# A nanobody at the strand and helix of a YlxR protein

The target is a YlxR family protein from Chloroflexota, possibly one domain of it: MRTSSRPAAGGRPRPQRTCVACRQEADQSSLVRIVRTAEGRVQVDERGKAAGRGAYLHPSAACWQRGVAGPLQGALRVTLEESDREALRAYAGRFTAPGADGHTDGDIEASV

The starting nanobody: QVQLVESGGGLVQAGDSLRLSCAASGRTDDIILLGWFRQAPGKERERVASISVSDGETDYADSVKGRFTISRDNAKRTLYLQMNTLKPEDTAVYYCAALSSEVKLYWGQGTQVTVSS

Computed backbone of the complex, before any changes:
């Protein structure tokens, strides 16, 4: 069974990971890795080298909005506080978030 | 840990340009995203622009695309927002923001931009 939707170049299959939001497989390099560190903190791991339990999301507003609402917490086995969710949504804004749910407007830490 | 201070706001006329600056100090070695947000009275705060630290990729809200440019000067640890062709709808308090890899948002105090017609 092929685990990649793309032809292998150079003879090795590209690593595949499942986006926790949409549950579709994609090349690992096309996904953003989020980890739980040994200290129990959540970290966006842009280089893919951080130690710890990892989960993956497509770099899209839809997948981040959905993933932050629930599946990411389950996949990492952490509790996401609202400040964590708001920060992750702010990160996802670079993916042209729809902005329809208003969650980024309530960043209480930023009301200065 | 990270301190952000905006400057450059003021009162201008429609059609004018203005450049905002955001000076960063403290520990900035784990910042992965920098951005500008704005909030008009009675409205939700909205993202204006962002720039990725690792690859310099920029993103803009549709309402400012083509008129605003985000940039940074790493040597000065300063983030900029060049705002051209300003409209009354751009009137807001503008905030500089920094996001750490540990999912911590840091905010400046904000600078007022007022665009009169």
């Amino acid at each position: 069974m092929r685990t990649s939707s793309r032809p292998a170049a150079g003879g090795r299959p590209r690593p595949q990971r499942t986006c926790v939001a949409c549950r579709q497989e994609a090349d690992q390099s096309s996904l953003v890795r989020i980890v739980r560190t040994a200290e129990g903190r959540v970290q966006v791991d842009e280089r893919g080298k951080a130690a710890g339990r990892g989960a993956y999301l497509h770099p899209s507003a839809a997948c981040w909005q959905r993933g932050v609402a629930g599946p990411l917490q389950g996949a990492l086995r952490v509790t996401l506080e609202e400040s964590d969710r708001e920060a992750l949504r702010a990160y996802a804004g670079r993916f042209t978030a729809p902005g329809a749910d208003g969650h980024t407007d309530g960043d209480i830490e930023a009301s200065v | 840990q990270v301190q952000l201070v905006e400057s450059g706001g003021g009162l201008v006329q429609a059609g004018d340009s203005l450049r905002l600056s955001c000076a960063a100090s403290g520990r900035t070695d784990d910042i992965i995203l920098l951005g500008w947000f704005r909030q008009a009275p009675g409205k939700e705060r909205e993202r204006v622009a962002s720039i990725s630290v690792s690859d310099g990729e920029t993103d803009y809200a549709d309402s400012v695309k083509g008129r605003f440019t985000i940039s940074r000067d790493n040597a000065k640890r300063t983030l900029y927002l060049q705002m051209n062709t300003l409209k009354p709808e751009d009137t807001a308090v503008y905030y500089c923001a920094a996001l750490s890899s540990e999912v911590k948002l840091y905010w400046g105090q904000g600078t007022q931009v007022t665009v009169s017609s």

The site pairs a target strand, including Arg41 to Val44, with a helical stretch from Asp84 to Phe95. The binder's CDR3 touches both, CDR1 meets target Val44 and Tyr91, and CDR2 reaches target Glu46 and Arg94. Numbering is sequential along each chain, with no antibody scheme.

All structures and shifts in binding here are computed, and none has been checked by experiment. Each trial edits the incumbent, the best design so far, and is compared with it.

## CDR1 and CDR2 around the helix

Trial 1 changes binder isoleucine 32 to valine. The isoleucine rests against target Val44, Glu46 and Tyr91. Predicted binding is far weaker, and the complex cannot be modelled reliably. Valine is just one carbon smaller, so this patch probably needs a close fit.

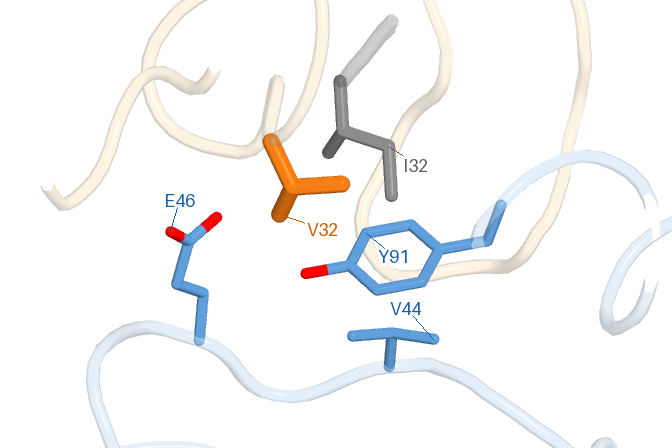
Isoleucine 32 to valine near target Val44, Glu46 and Tyr91, with the old side chain gray, the new one orange and target residues blue. Each close-up shows one of several predicted models, with close polar atoms joined by dashes; only those that persist from model to model count as bonds in the text.

Trial 2 changes binder serine 50 to threonine and glutamate 57 to arginine. The serine grazes target Arg94, while the glutamate forms a salt bridge with it. The score is essentially level, so the incumbent stays. Thr50 makes no lasting contact, Arg57 puts a like charge near Arg94, and binder Leu33, Arg47 and Ser54 lose contacts. These changes do not explain the tie, but the bridge seems dispensable.

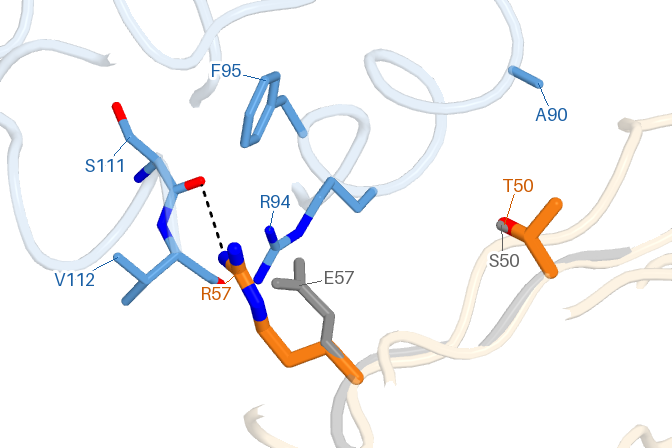
Serine 50 to threonine and glutamate 57 to arginine near target Arg94 and Phe95.

Trial 3 changes binder leucine 33 to tyrosine and serine 101 to proline. The leucine touches target Tyr91, and the serine hydrogen-bonds to target Val44, backbone to backbone. The variant is far inferior by the score, with no trustworthy placement. Tyrosine adds bulk and proline constrains the loop; either could be responsible.

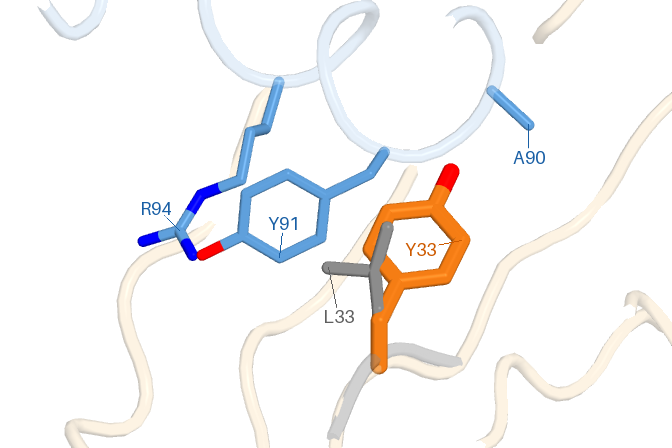
Leucine 33 to tyrosine near target Ala90, Tyr91 and Arg94.

## The nonpolar face of the helix

Trial 4 changes binder leucine 99 to arginine, where the leucine lies against target Ala87 and Tyr91. The result is expected to be a much weaker binder, and its position is uncertain. A long, charged side chain probably fits poorly on this nonpolar surface.

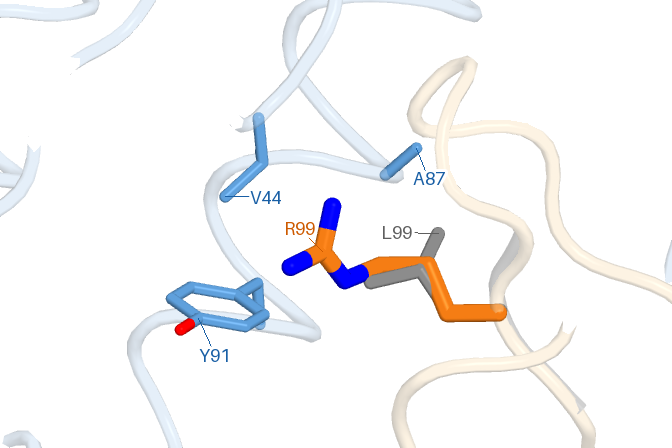
Leucine 99 to arginine near target Val44, Ala87 and Tyr91.

Trial 5 changes binder leucine 33 to aspartate and leucine 105 to tyrosine. Leu33 meets target Tyr91, while Leu105 covers target Glu86, Ala87 and Ala90. Predicted binding is much weaker, and no dependable arrangement emerges. Burying a charge or crowding the helix could each account for it.

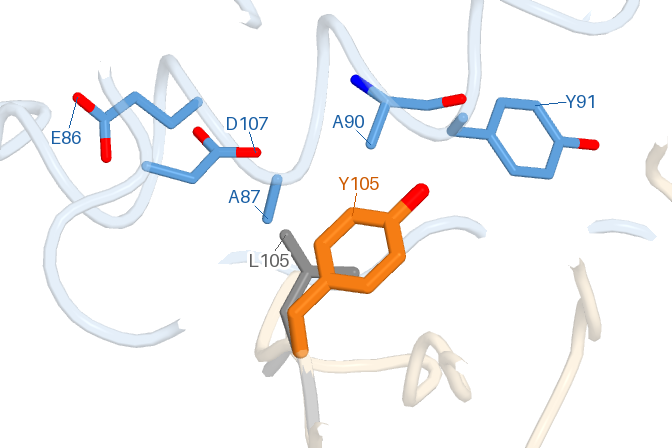
Leucine 105 to tyrosine near target Glu86, Ala87 and Ala90.

Trial 6 changes binder leucine 105 to aspartate, alone, at that same patch of the helix. This variant is predicted to bind far more weakly and has no well-defined binding mode. Aspartate likely covers the target's alanines poorly, and it would bring a negative charge toward target Glu86.

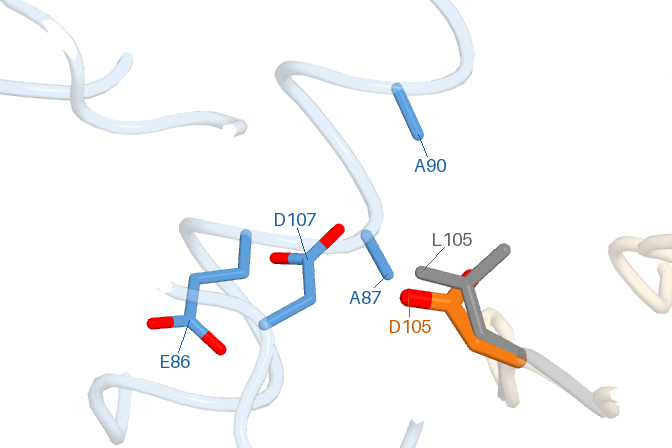
Leucine 105 to aspartate near target Glu86, Ala87 and Ala90.

Trial 7 changes binder aspartate 55 to glutamine and valine 103 to methionine. The aspartate only brushes target Arg94; the valine nestles among target Val42, Gln43, Asp84, Ala87 and Leu88. By the score the pair is greatly inferior, with no reliable complex. Methionine may be too long for the niche between strand and helix, though the lost charge could also matter.

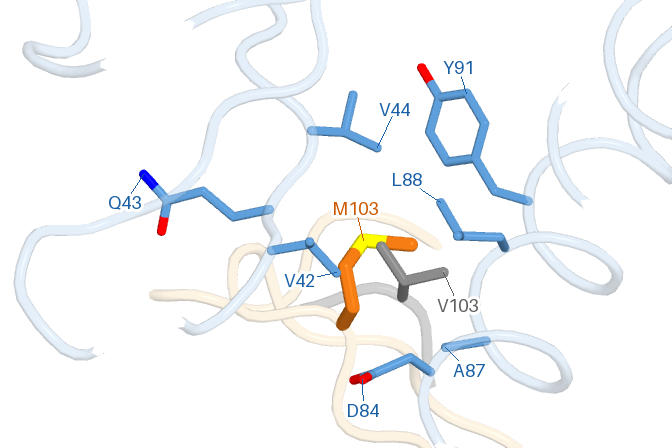
Valine 103 to methionine among target Val42, Gln43, Asp84, Ala87 and Leu88.

Trial 8 changes binder leucine 33 to valine, again at the contact with target Tyr91. A much weaker binder is expected, and the model cannot place it with confidence. Since valine is also nonpolar, leucine's reach and shape probably count. The starting design remains the incumbent.

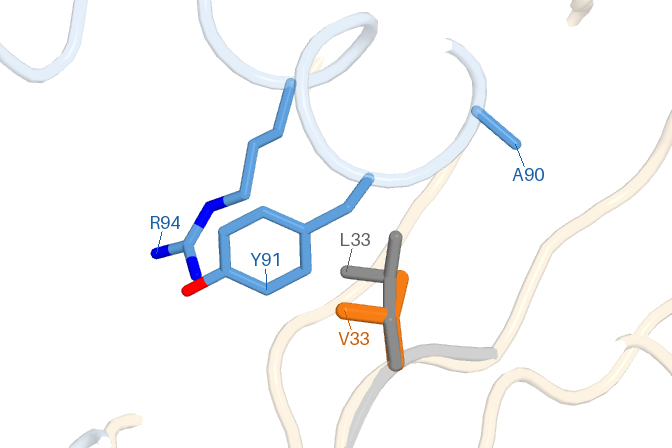
Leucine 33 to valine near target Ala90, Tyr91 and Arg94.

## The strand edge and the CDR2 rim

Trial 9 changes binder glutamate 57 to serine and serine 101 to arginine. The old residues provide the salt bridge to target Arg94 and the backbone bond to target Val44, respectively. Predicted binding is stronger, and both edits enter the incumbent. Ser57 hydrogen-bonds to Arg94, while Arg101 keeps the backbone bond and also lies against target Gln43. That added surface may help, but neither edit can be credited alone.

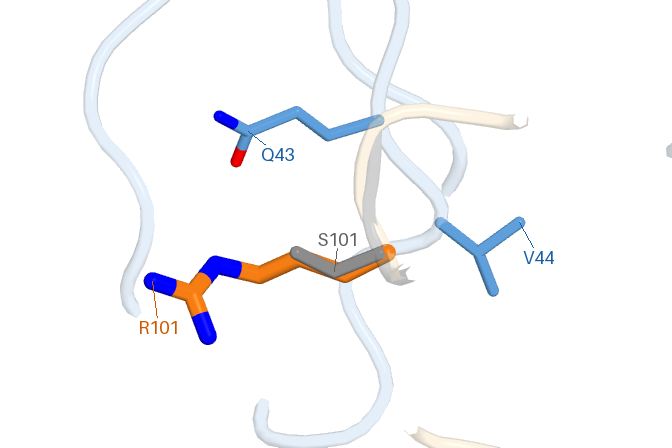
Serine 101 to arginine near target Gln43 and Val44.

Trial 10 changes binder serine 54 to glutamine and lysine 104 to arginine. The serine hydrogen-bonds to target Glu46, and the lysine skims target Ala87. The variant ranks as far inferior by the score, and its placement is doubtful. Glutamine might overshoot a bond suited to a short side chain, although the arginine cannot be ruled out.

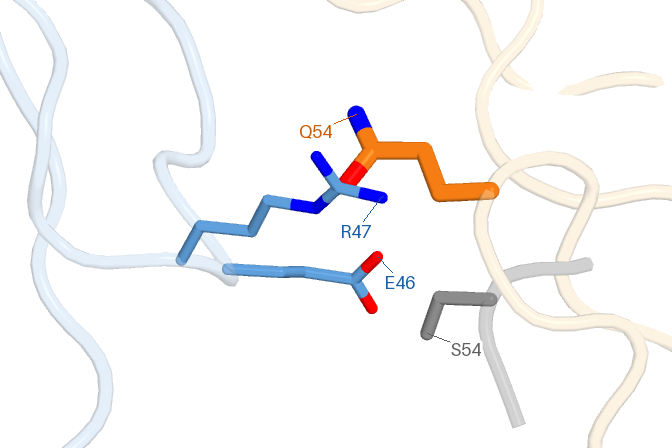
Serine 54 to glutamine near target Glu46 and Arg47.

Trial 11 changes binder arginine 101 to tyrosine. The arginine touches target Gln43 and bonds through its backbone to target Val44. Binding is predicted to be much weaker, with no credible complex. A broad, rigid ring may be hard to accommodate where the two backbones meet.

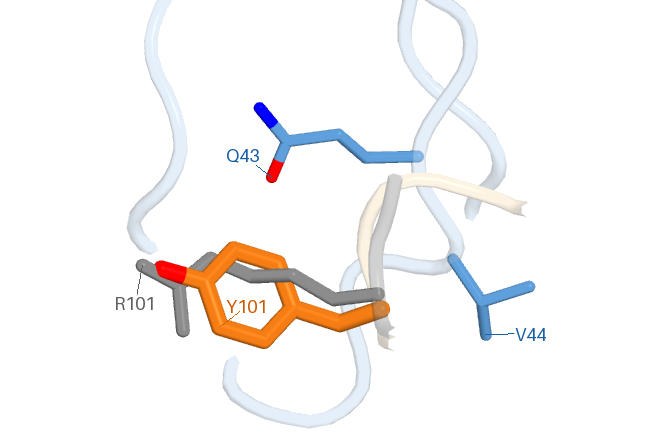
Arginine 101 to tyrosine near target Gln43 and Val44.

Trial 12 changes binder glutamate 102 to glutamine. The glutamate forms a salt bridge with target Arg41 and touches target Gln43. The variant is predicted to bind more weakly. Gln102 keeps the Gln43 contact but loses the bridge, the binder shifts, and its Arg101 leaves Gln43. Glutamine apparently gives up the charge pairing without offering anything in exchange.

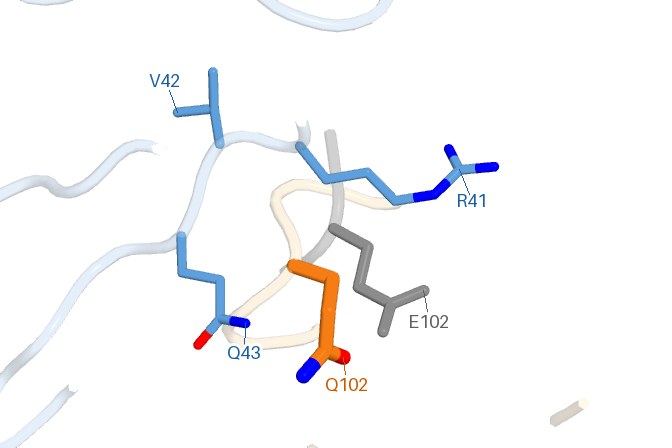
Glutamate 102 to glutamine near target Arg41, Val42 and Gln43.

Trial 13 changes binder valine 53 to threonine and aspartate 59 to asparagine. The valine has no consistent target contact, and the aspartate leans on target Arg94. This design is superior by the score and becomes the incumbent. Thr53 stays clear of the target, while Asn59 keeps its contact and adds a hydrogen bond to the Arg94 backbone. Asparagine's amide can donate a hydrogen bond, unlike charged aspartate, which is a plausible cause, though the edits are not tested separately.

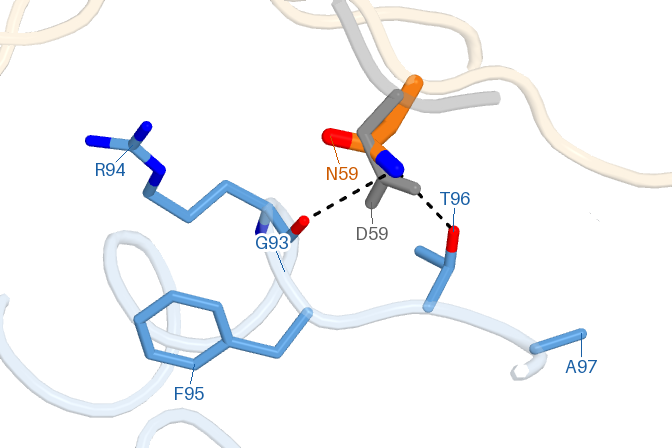
Aspartate 59 to asparagine near target Gly93, Arg94, Phe95 and Thr96.

Trial 14 changes binder serine 52 to valine, where the serine only lightly meets target Arg94. Predicted binding is weaker. Val52 presses against Arg94, but binder Ser54 loses its bond to target Glu46. Binder Ser57 loses its hydrogen bond to Arg94, and binder Asp55 loses the salt bridge it has by now formed there. The extra bulk seems to disrupt a polar network worth more than the new contact.

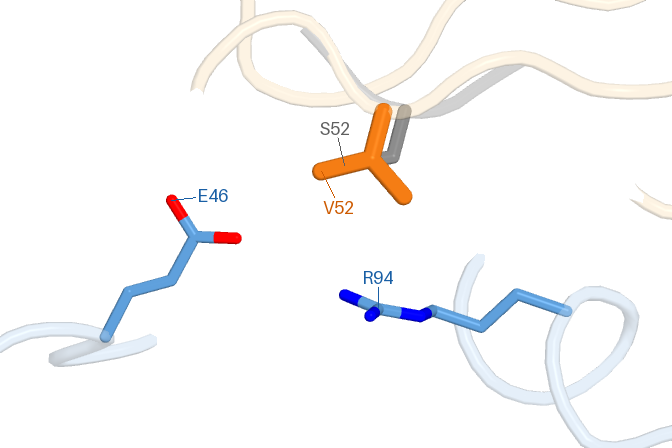
Serine 52 to valine near target Glu46 and Arg94.

## Around Tyr91 and along the strand

Trial 15 changes binder leucine 99 to isoleucine, revisiting the contact with target Ala87 and Tyr91. The variant is expected to be a stronger binder and takes over as incumbent. Ile99 touches target Ala90 and Tyr91, and binder Val103 loses Ala87. Farther away, binder Arg47 and Asn59 reach target Thr96, and binder Asp62 meets target Pro98. Moving the side chain's branch point may reseat the binder enough to engage the loop beyond the helix.

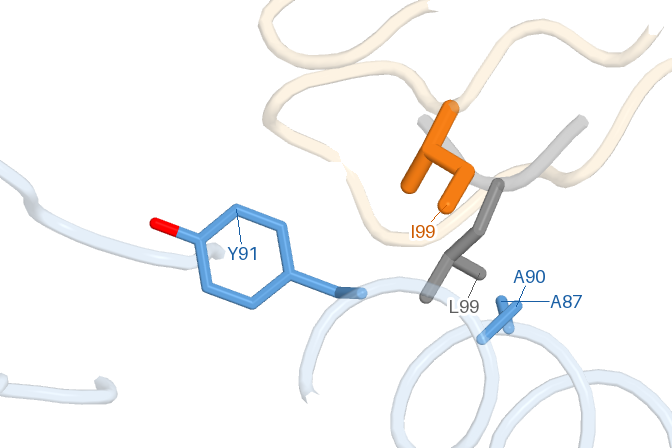
Leucine 99 to isoleucine near target Ala87, Ala90 and Tyr91.

Trial 16 changes binder isoleucine 32 to serine and leucine 33 to isoleucine. In this incumbent, Ile32 touches target Val44 and Tyr91, and Leu33 touches target Tyr91 and Arg94. The pair is predicted to bind much more weakly, with no settled position. Both edits probably loosen the fit around Tyr91, in keeping with the valine results at these positions.

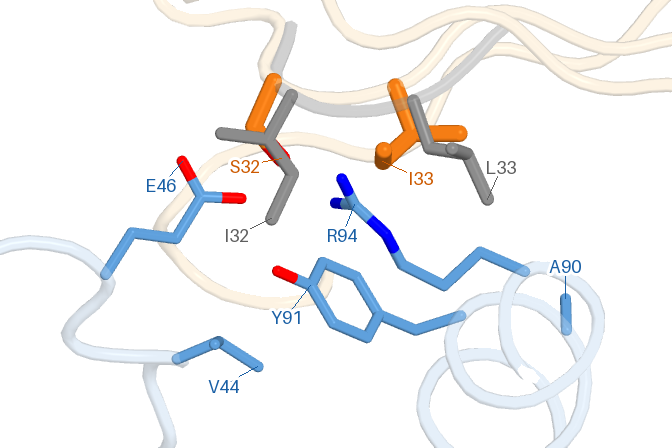
Isoleucine 32 to serine and leucine 33 to isoleucine near target Val44, Tyr91 and Arg94.

Trial 17 changes binder isoleucine 99 to serine and lysine 104 to leucine. The isoleucine covers target Ala90 and Tyr91; the lysine is at the fringe of target Ala87. The outcome is far inferior by the score, and the modelled complex is unreliable. Lost nonpolar bulk at 99 is a likely cause, though both variants that alter Lys104 fare badly.

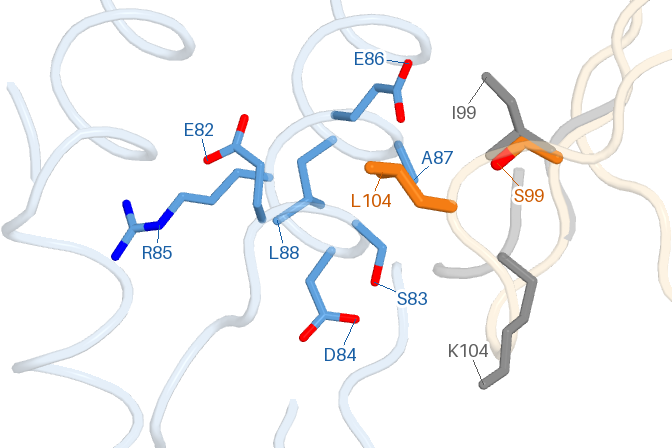
Isoleucine 99 to serine and lysine 104 to leucine near target Asp84, Glu86, Ala87 and Leu88.

Trial 18 changes binder leucine 33 to phenylalanine and arginine 101 to proline. The leucine contacts target Tyr91 and Arg94, while the arginine contacts target Gln43 and the Val44 backbone. A weaker binder is expected. Phe33 lies on target Ala90 and Tyr91. Pro101 loses Gln43 but keeps the backbone bond, presumably through its carbonyl, since proline has no amide hydrogen. Binder Ser52, Asn59 and Ile99 gain contacts, yet the polar links from binder Ser54, Asp55 and Ser57 disappear, which may outweigh those gains.

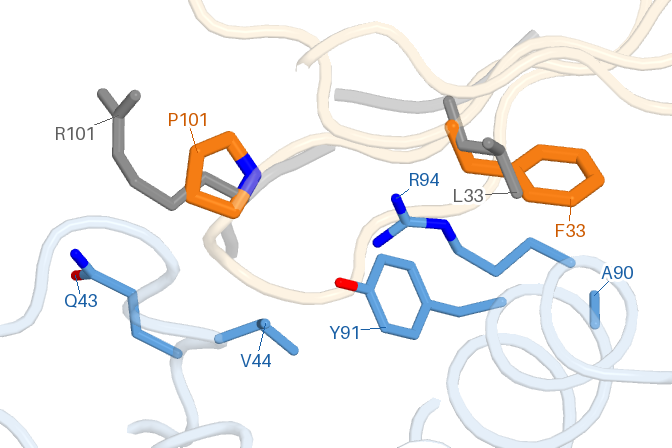
Leucine 33 to phenylalanine and arginine 101 to proline near target Gln43, Val44, Ala90 and Tyr91.

Trial 19 changes binder glutamate 102 to tryptophan. The glutamate still pairs with target Arg41 and touches target Gln43. The variant is predicted to bind more tightly and becomes the incumbent. Trp102 spreads across target Thr37, Arg41 and Gln43, while binder Asp62 loses target Pro98 and binder Val103 loses Gln43. Unlike glutamine, the large ring seems to repay the lost salt bridge with broad contact, possibly including a cation–π interaction with Arg41.

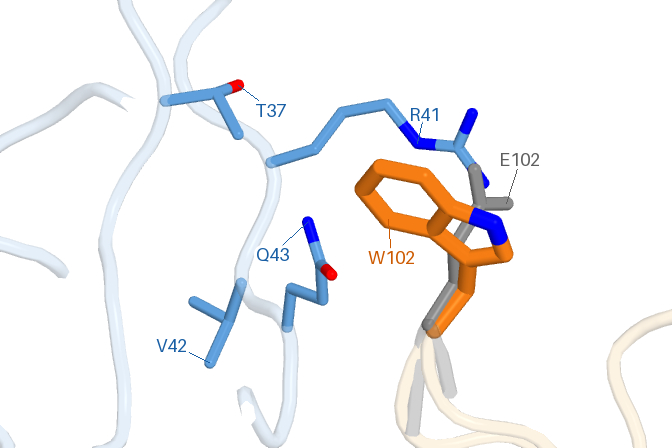
Glutamate 102 to tryptophan near target Thr37, Arg41 and Gln43.

## The whole interface

The best design overall comes from trial 19: QVQLVESGGGLVQAGDSLRLSCAASGRTDDIILLGWFRQAPGKERERVASISTSDGSTNYADSVKGRFTISRDNAKRTLYLQMNTLKPEDTAVYYCAAISRWVKLYWGQGTQVTVSS

It carries Thr53, Ser57, Asn59, Ile99, Arg101 and Trp102, is far superior to the start by the score, and has a confidently predicted interface. Its framework also takes part: binder Arg47 forms a salt bridge with target Asp101, and binder Asp62 hydrogen-bonds to target Gly99 and Asp101, despite sharing the latter's charge.

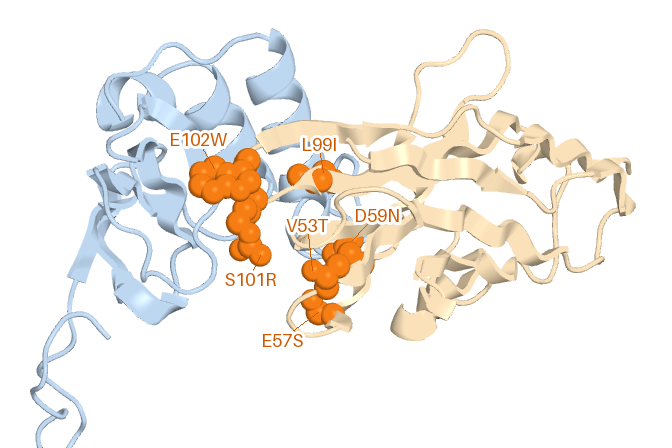
The final complex, with the target pale blue, the binder pale orange and side chains that differ from the start as orange spheres.

The predictions favor closely fitted nonpolar side chains on the target helix: binder Ile32, Leu33 and Ile99 around target Tyr91, and binder Leu105 over target Ala87 and Ala90. Binder Val103 sits between strand and helix, though its only replacement comes paired with another edit. Along the strand, they favor backbone pairing with target Val44, arginine at binder position 101, and tryptophan at 102, ahead of glutamate and then glutamine.

Around target Glu46 and Arg94, they favor compact polar residues: binder Ser52, Ser54, Asp55, Ser57 and Asn59, with most of that evidence coming from paired edits. They disfavor shortening binder positions 32 or 33, putting charge at 99 or 105, placing tyrosine at 101, and adding bulk at 52 that disturbs the polar network.